The binder covered a patch of short strands and neighboring loops on a peptidase inhibitor family I36 protein from Agromyces. This surface mixed small and nonpolar side chains with acidic groups and exposed backbone.

Target sequence: MQVRINQVLSEFPGGIQTAANEVSWGNGDVVLTIADPNSPSALSIGGCATGAHCVFSASNLTGSMMTFNSCATQSVAPLGAAVRSIANARSSVAVRAYNDLGALGSVTANSWANTSWATTKVGC

Starting nanobody: QVQLQESGGGLVQAGGSLRLSCAASGQLSSDARLGWFRQAPGKEREFVALIYWSSGSTYYADSVQGRFTISRDNAETTVYLQMNSLKPEDTAVYYCAAIQRASPDSGRLRIYWGQGTQVTVSS

Co-folded model of the target and the binder:
Amino acid sequence: MQVRINQVLSEFPGGIQTAANEVSWGNGDVVLTIADPNSPSALSIGGCATGAHCVFSASNLTGSMMTFNSCATQSVAPLGAAVRSIANARSSVAVRAYNDLGALGSVTANSWANTSWATTKVGC
Amino acid sequence: QVQLQESGGGLVQAGGSLRLSCAASGQLSSDARLGWFRQAPGKEREFVALIYWSSGSTYYADSVQGRFTISRDNAETTVYLQMNSLKPEDTAVYYCAAIQRASPDSGRLRIYWGQGTQVTVSS
């Protein structure tokens, strides 16, 4: 676990380790949660906090997660893997996925989807 | 709101020991983590040690594992960092931090910082 955290902190400057398996950027605005078999999900949509949107490294809202509390278009690169599912725990806005060339698709409010898109950024 | 006050910094020779204290006041949530970060001149603030307030579980940076021990006193709402086998590279300003969710259901974190206390390890 700590080896993975250290790699993330080295590769993506400005992060603060906030738990054994957790790194935060932007004073708590973006949160990476690295998959830990001993940490069951307890949030409203597959561990994605209400009012946020999240990306996951495996299908069906599993694996490592990034939580985005603001709607700014932001990189998913700290996930360290391809985005395989997306949760939108927001009440009224769609979450959009992008690559470097443009928009790939969206996930409607209070919904989730598995995806094979080459997502590099998400926003709403 | 959480307020943090550090104490115990100073000058120590390499191989020596020092104990930092952090008194916390205000409301701690059930998901609160308290811990220590450090910042050397010209470097980013880095994680040192963290304790989950409710469970007492502890986590350490690799560079301090086996040399530093974080502990708590629930009665006084105080976190300690026992630093043994100190090295010149441990020289930094040490910050106490409290980390908790902004509200019970929020994905947003709040990070509260102490004022910092200087630790200088001479060779």

The nanobody's framework lay against target I16 and Q17, CDR1 and CDR2 met T18, A20 and E22, and CDR3 reached across to D29, V31 and N69. Numbering is sequential along each chain, with no antibody scheme. All structures and binding outcomes here were computed rather than measured. Each variant was built on the best design so far, called the baseline.

## Variant 1: L109M

In CDR3, L109 rested against target T18 and V31 and shared a backbone hydrogen bond with G28. The way I saw the prediction, methionine here was a large loss for binding. No reliable complex emerged. A flexible, unbranched chain may have filled this spot less well than a compact, branched one.

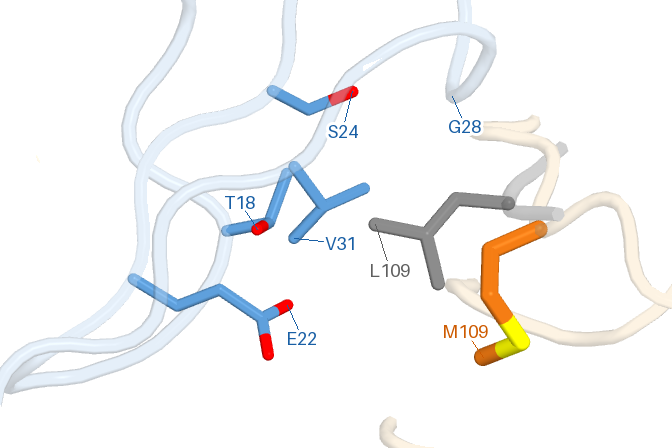
L109M near target T18, G28 and V31, with the old side chain gray, the new one orange and target residues blue. These views use one predicted model apiece and draw its polar contacts as dashes; some don't hold up in repeat predictions, and the text doesn't count them.

## Variant 2: R33K

R33 in CDR1 made a salt bridge with target E22 and a hydrogen bond to the T18 backbone. The predicted consequence of R33K was greatly weakened binding, with no dependable placement of the binder. Lysine kept the charge, but probably could not serve both partners as arginine's broad guanidinium group had.

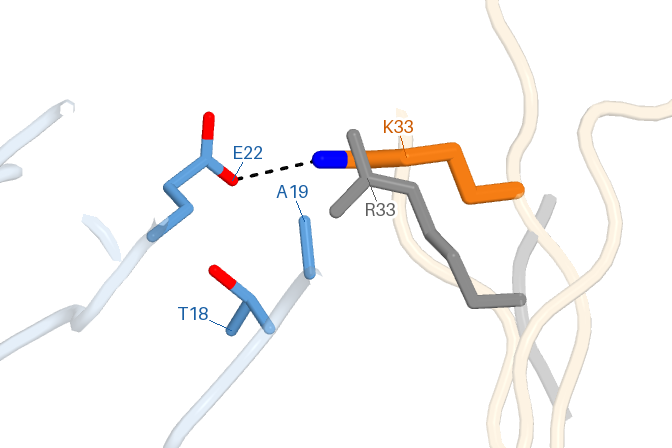
R33K beside target T18, A19 and E22.

## Variant 3: Y52K and D105N

Y52 in CDR2 only grazed target A19 and A20, while D105 in CDR3 brushed A49 and T50. In summary, the direction of predicted binding for this pair was steeply downward. The bound arrangement became uncertain. Such light contacts did not explain the loss, and neither change could be blamed alone.

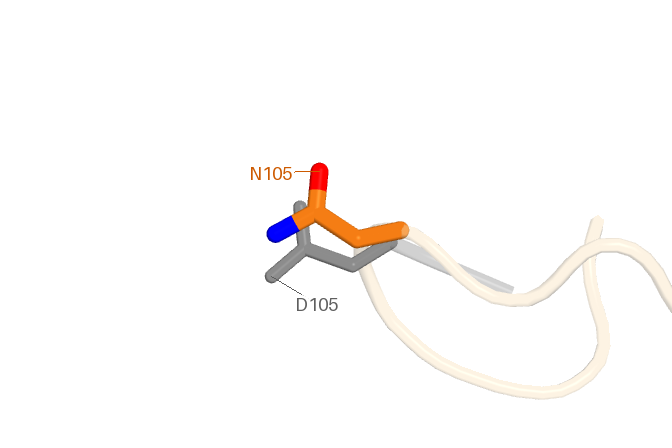
D105N, with no target residue close enough to be drawn.

## Variant 4: R33L

Leucine replaced the CDR1 arginine that linked target E22 and the T18 backbone. Next to the baseline, the R33L variant was predicted to bind far worse. It found no convincing fit. Leucine's side chain offered neither charge nor hydrogen bond donors, so this result, like the lysine one, suggested a need for arginine's polar head.

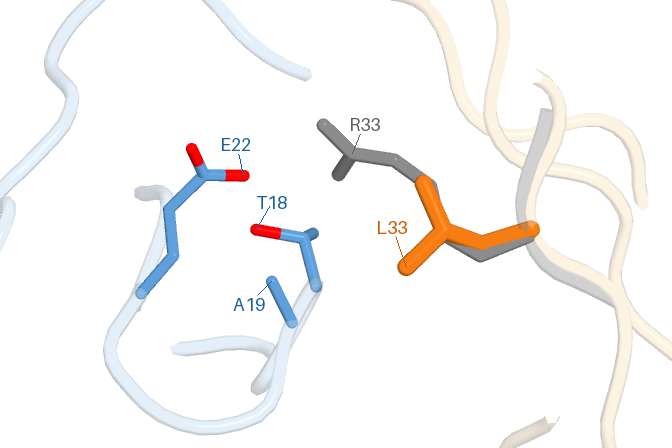
R33L laid onto the earlier design's pose, with target T18, A19 and E22.

## Variant 5: S103G

S103 in CDR3 had no lasting contact with the target. The computed binding outlook for S103G was positive, and the change entered the baseline.

Glycine made no lasting contact either, but the interface shifted. Binder F37 gained contact with target Q17, binder I111 with target T18, and binder R108 bonded to the target N27 backbone. R108 lost its salt bridge to target D29, and the backbones of binder G107 and R108 lost their bonds to target N69. Glycine's flexibility may have let the loop settle more comfortably.

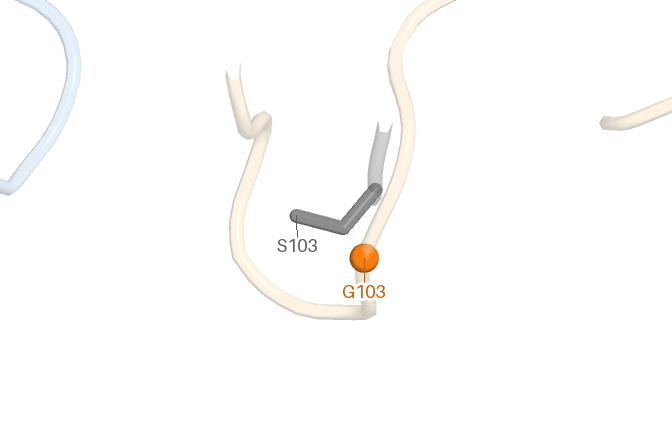
S103G, with no target residue near enough to be shown.

## Variant 6: Y52F

In the new baseline, Y52 of CDR2 formed a hydrogen bond to the backbone of target A20. The short version for Y52F was much worse predicted binding. The binder could not be placed reliably. Because phenylalanine kept the ring and lacked only the hydroxyl, that group probably mattered here.

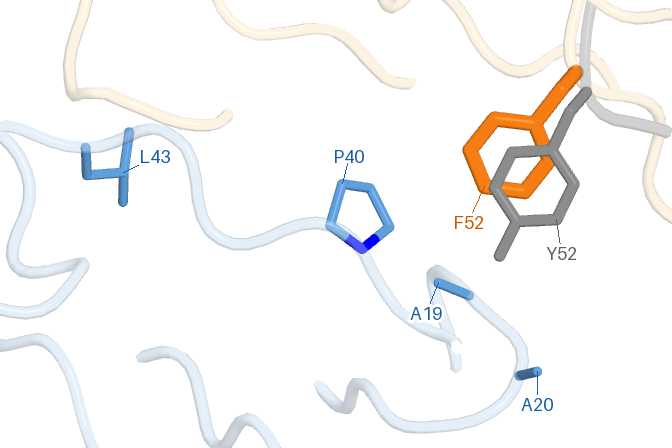
Y52F with target A19, A20, P40 and L43.

## Variant 7: R108T and R110N

In CDR3, R108 bonded to the backbones of target G26 and N27 and leaned on D29 and N69, whereas R110 just skimmed N27. As I read the prediction, the pair was a large loss for binding. No trustworthy complex resulted. Losing R108's many interactions was a plausible cause, although this variant could not separate the two changes.

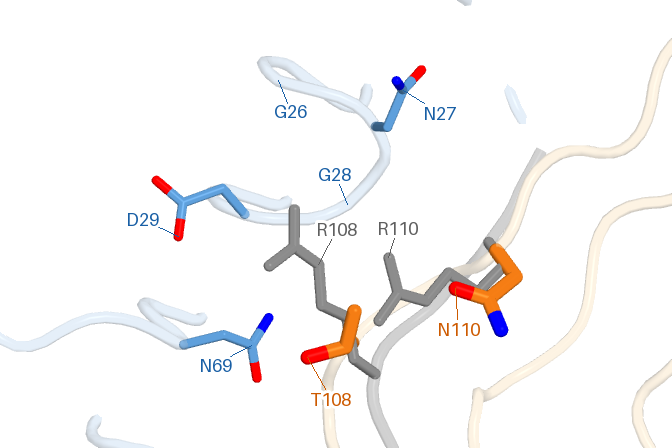
R108T and R110N near target G26, N27, D29 and N69.

## Variant 8: R108I

This change replaced only binder R108, with its contacts to target G26, N27, D29 and N69. The modelled consequence was sharply weakened binding, without a well-defined binding position. Isoleucine was shorter and had no side-chain donors, so it presumably could not engage the target loop's backbone.

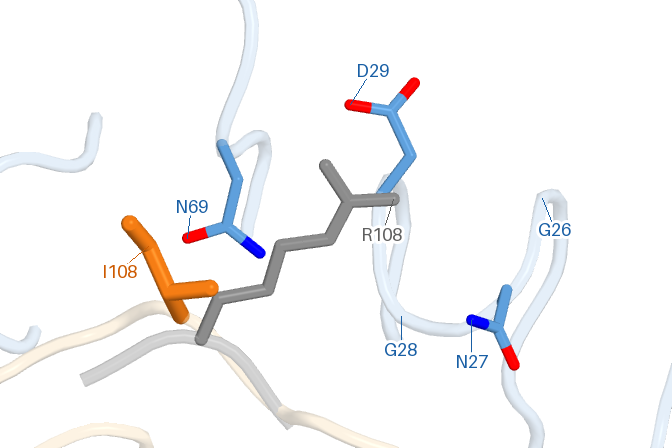
R108I near target G26, N27, D29 and N69.

## Variant 9: I111L

I111 in CDR3 sat against target I16 and T18, and its backbone bonded to N27. Summing up I111L, predicted binding moved in neither direction, and the baseline kept isoleucine. Leucine still touched I16 and T18, and lay against N27 without the hydrogen bond. Similar size and nonpolar character apparently sufficed.

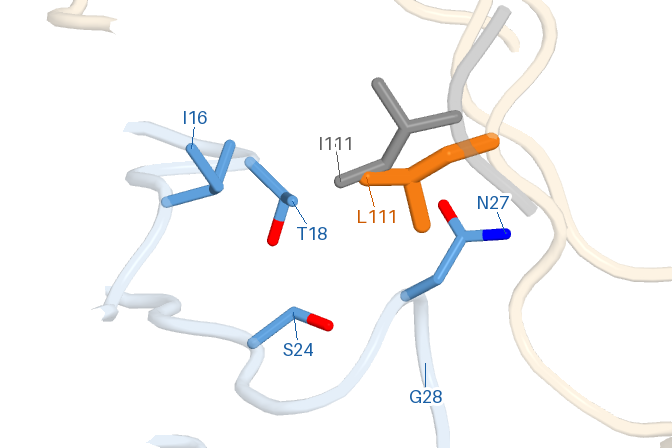
I111L against target I16, T18 and N27.

## Variant 10: Y59D

Y59 in CDR2 covered target A20. Compared with the baseline, the Y59D variant was expected to bind far worse. Its position on the target was unresolved. A short, charged aspartate was probably a poor substitute for an aromatic ring beside alanine's methyl group.

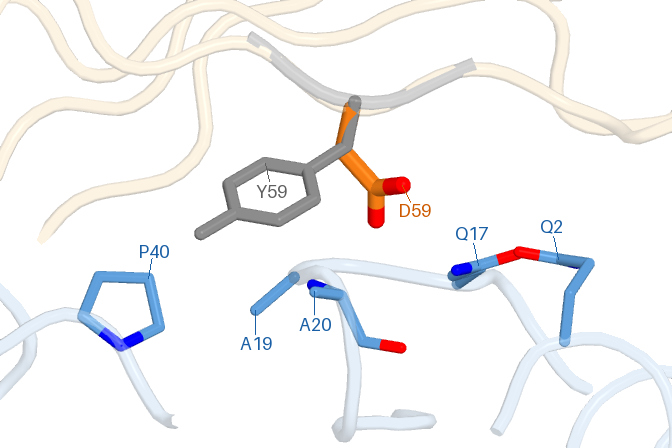
Y59D laid onto the earlier design's pose, with target Q2, Q17, A19, A20 and P40.

## Variant 11: S106N

S106 in CDR3 made only glancing contact with target A49. The predicted binding outlook for S106N was favorable, and it joined S103G in the baseline. Asparagine made similarly faint contact with target T50, so the contacts did not explain the gain.

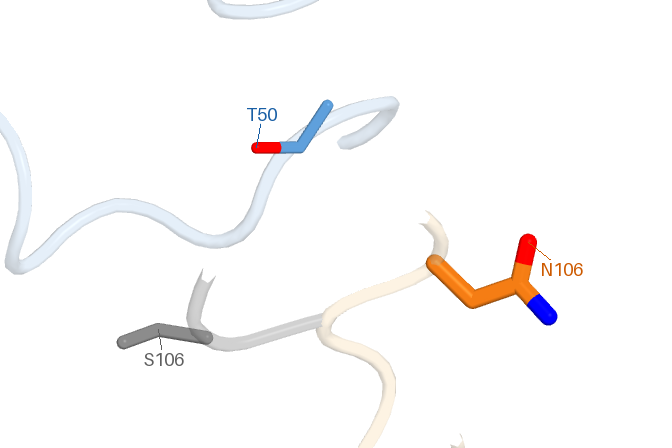
S106N near target T50, with the old binder laid onto the new pose.

## Variant 12: L50F and R110F

L50 in CDR2 rested on target T18, and R110 in CDR3 grazed target N27. In short, the pair gave better predicted binding, and both changes were carried forward.

F50 spread across target Q17, T18 and A19, while F110 still only grazed N27. Binder N106 also gained a backbone-to-backbone hydrogen bond with target T50. Wider coverage by the F50 ring was an attractive explanation, but the credit belonged to the pair.

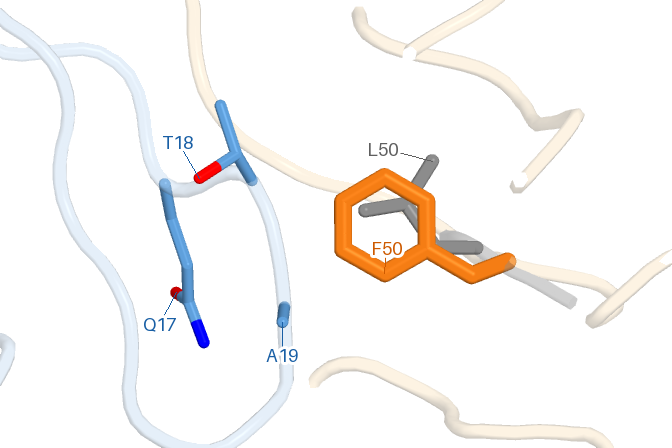
L50F over target Q17, T18 and A19.

## Variant 13: R101T

R101 in CDR3 formed a salt bridge with target E22 in this baseline. To my eye, the prediction for R101T was a major loss for binding. No credible bound arrangement remained. Short, neutral threonine could not replace that bridge, which suggested that E22 favored a positive partner here as well as at binder position 33.

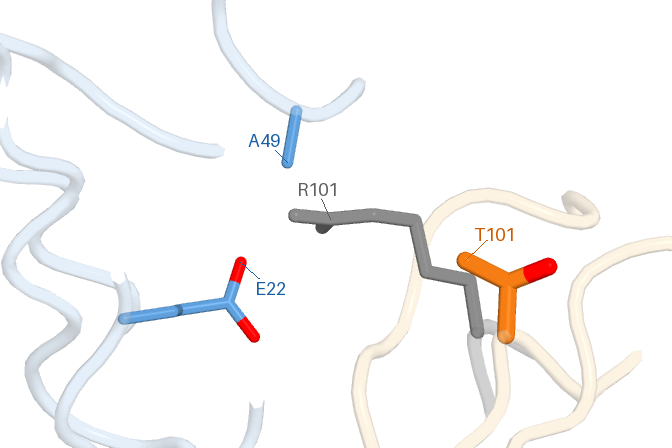
R101T laid onto the earlier design's pose, with target E22 and A49.

## Variant 14: F50A and L109I

F50 in CDR2 spanned target Q17, T18 and A19, and L109 in CDR3 pressed on target T18 and V31. The computed consequence of changing both was greatly weakened binding.

A50 had no stable contact, whereas I109 kept both partners and added target E22. Binder F37 lost target Q17, and binder Y59 and N106 lost hydrogen bonds to target Q2 and T50, respectively. New contacts joined binder Y59 to target A19 and binder D62 to target N6. Removing the ring may have left a gap, though altered branching at position 109 could also have contributed.

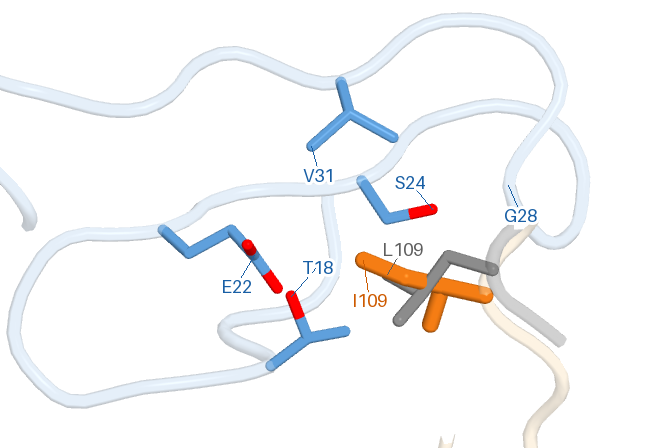
L109I among target T18, E22, S24, G28 and V31.

## Variant 15: R108H

R108 in CDR3 still held the backbones of target G26 and N27 and lay against D29 and N69. The summary for R108H was a steep downward move in predicted binding.

Histidine instead touched target A49 and bonded to N69 and the T50 backbone. Among other shifts, binder I111 lost target I16 and binder N106 lost its backbone bond to target T50. Like threonine and isoleucine, histidine probably lacked the reach to hold the G26–N27 loop.

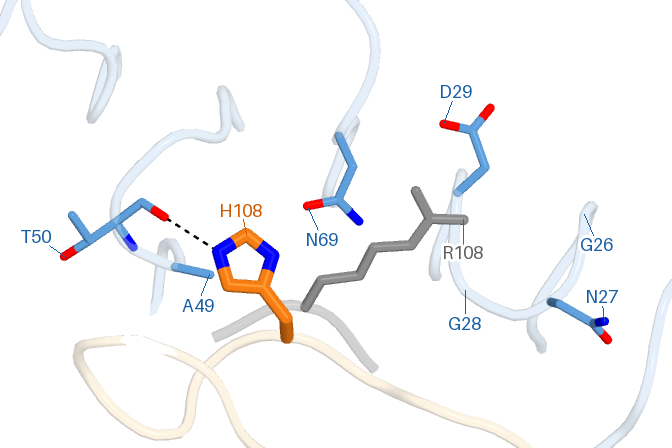
R108H with target G26, N27, D29, A49, T50 and N69.

## Variant 16: F110N

F110 in CDR3 only brushed target N27. Set beside the baseline, the F110N variant was predicted to bind worse.

Asparagine made no persistent contact. Binder R108 lost its bond to target G26 and binder I111 lost target I16, although R108 now touched target G28 and binder W113 bonded to target N27. The phenylalanine may have helped indirectly by positioning its neighbors.

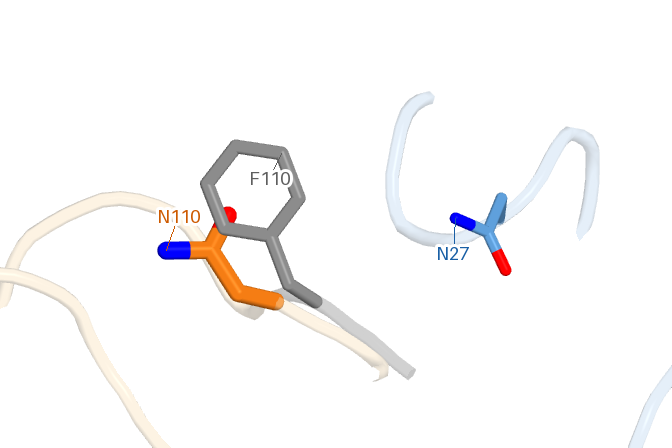
F110N beside target N27.

## Variant 17: I111R

I111 in CDR3 covered target I16 and T18, with its backbone bonded to N27. The modelled binding outlook for I111R was strongly negative, and no reliable complex was found. Since leucine had been tolerated, the likely problem was placing a long, charged side chain against a largely nonpolar patch.

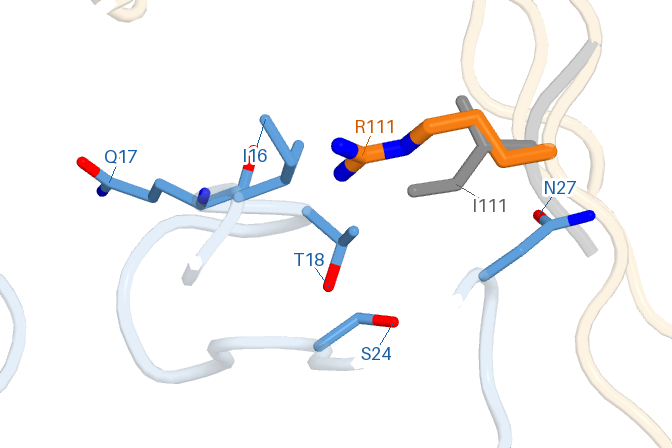
I111R laid onto the earlier design's pose, with target I16, T18 and N27.

## The resulting design and what the target favored

The best design carried L50F, S103G, S106N and R110F. It was predicted to bind far better than the starting nanobody, with a confidently modelled interface.

Final sequence: QVQLQESGGGLVQAGGSLRLSCAASGQLSSDARLGWFRQAPGKEREFVAFIYWSSGSTYYADSVQGRFTISRDNAETTVYLQMNSLKPEDTAVYYCAAIQRAGPDNGRLFIYWGQGTQVTVSS

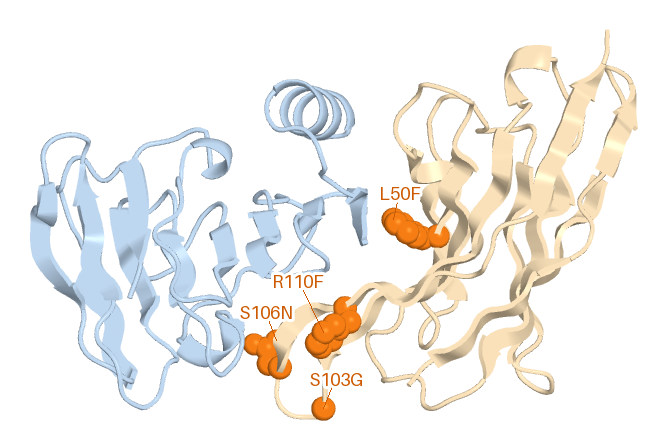
The whole final complex, with the target pale blue, the binder pale orange and side chains that differ from the start as orange spheres.

The predictions favored nonpolar cover over the target stretch from I16 to A20. Binder F37, F47, F50, I99, L109, I111 and W113 supplied it, although F37, F47, I99 and W113 were never varied. Position 109 did best with leucine, position 111 accepted isoleucine or leucine, and phenylalanine at 50 was supported only through paired changes. Near target A20, the preference was for tyrosine at binder positions 52 and 59.

The favored polar anchors were binder arginines: R33 and R101 at target E22, and R108 at the backbone of target G26 and N27. Elsewhere in CDR3, the predictions preferred glycine at 103, asparagine at 106 and phenylalanine over asparagine at 110, perhaps through their effects on loop shape. They argued against replacing the anchoring arginines, even with lysine at 33, against removing the Y52 hydroxyl, and against putting charge at binder positions 59 or 111, where the target offered largely nonpolar surface.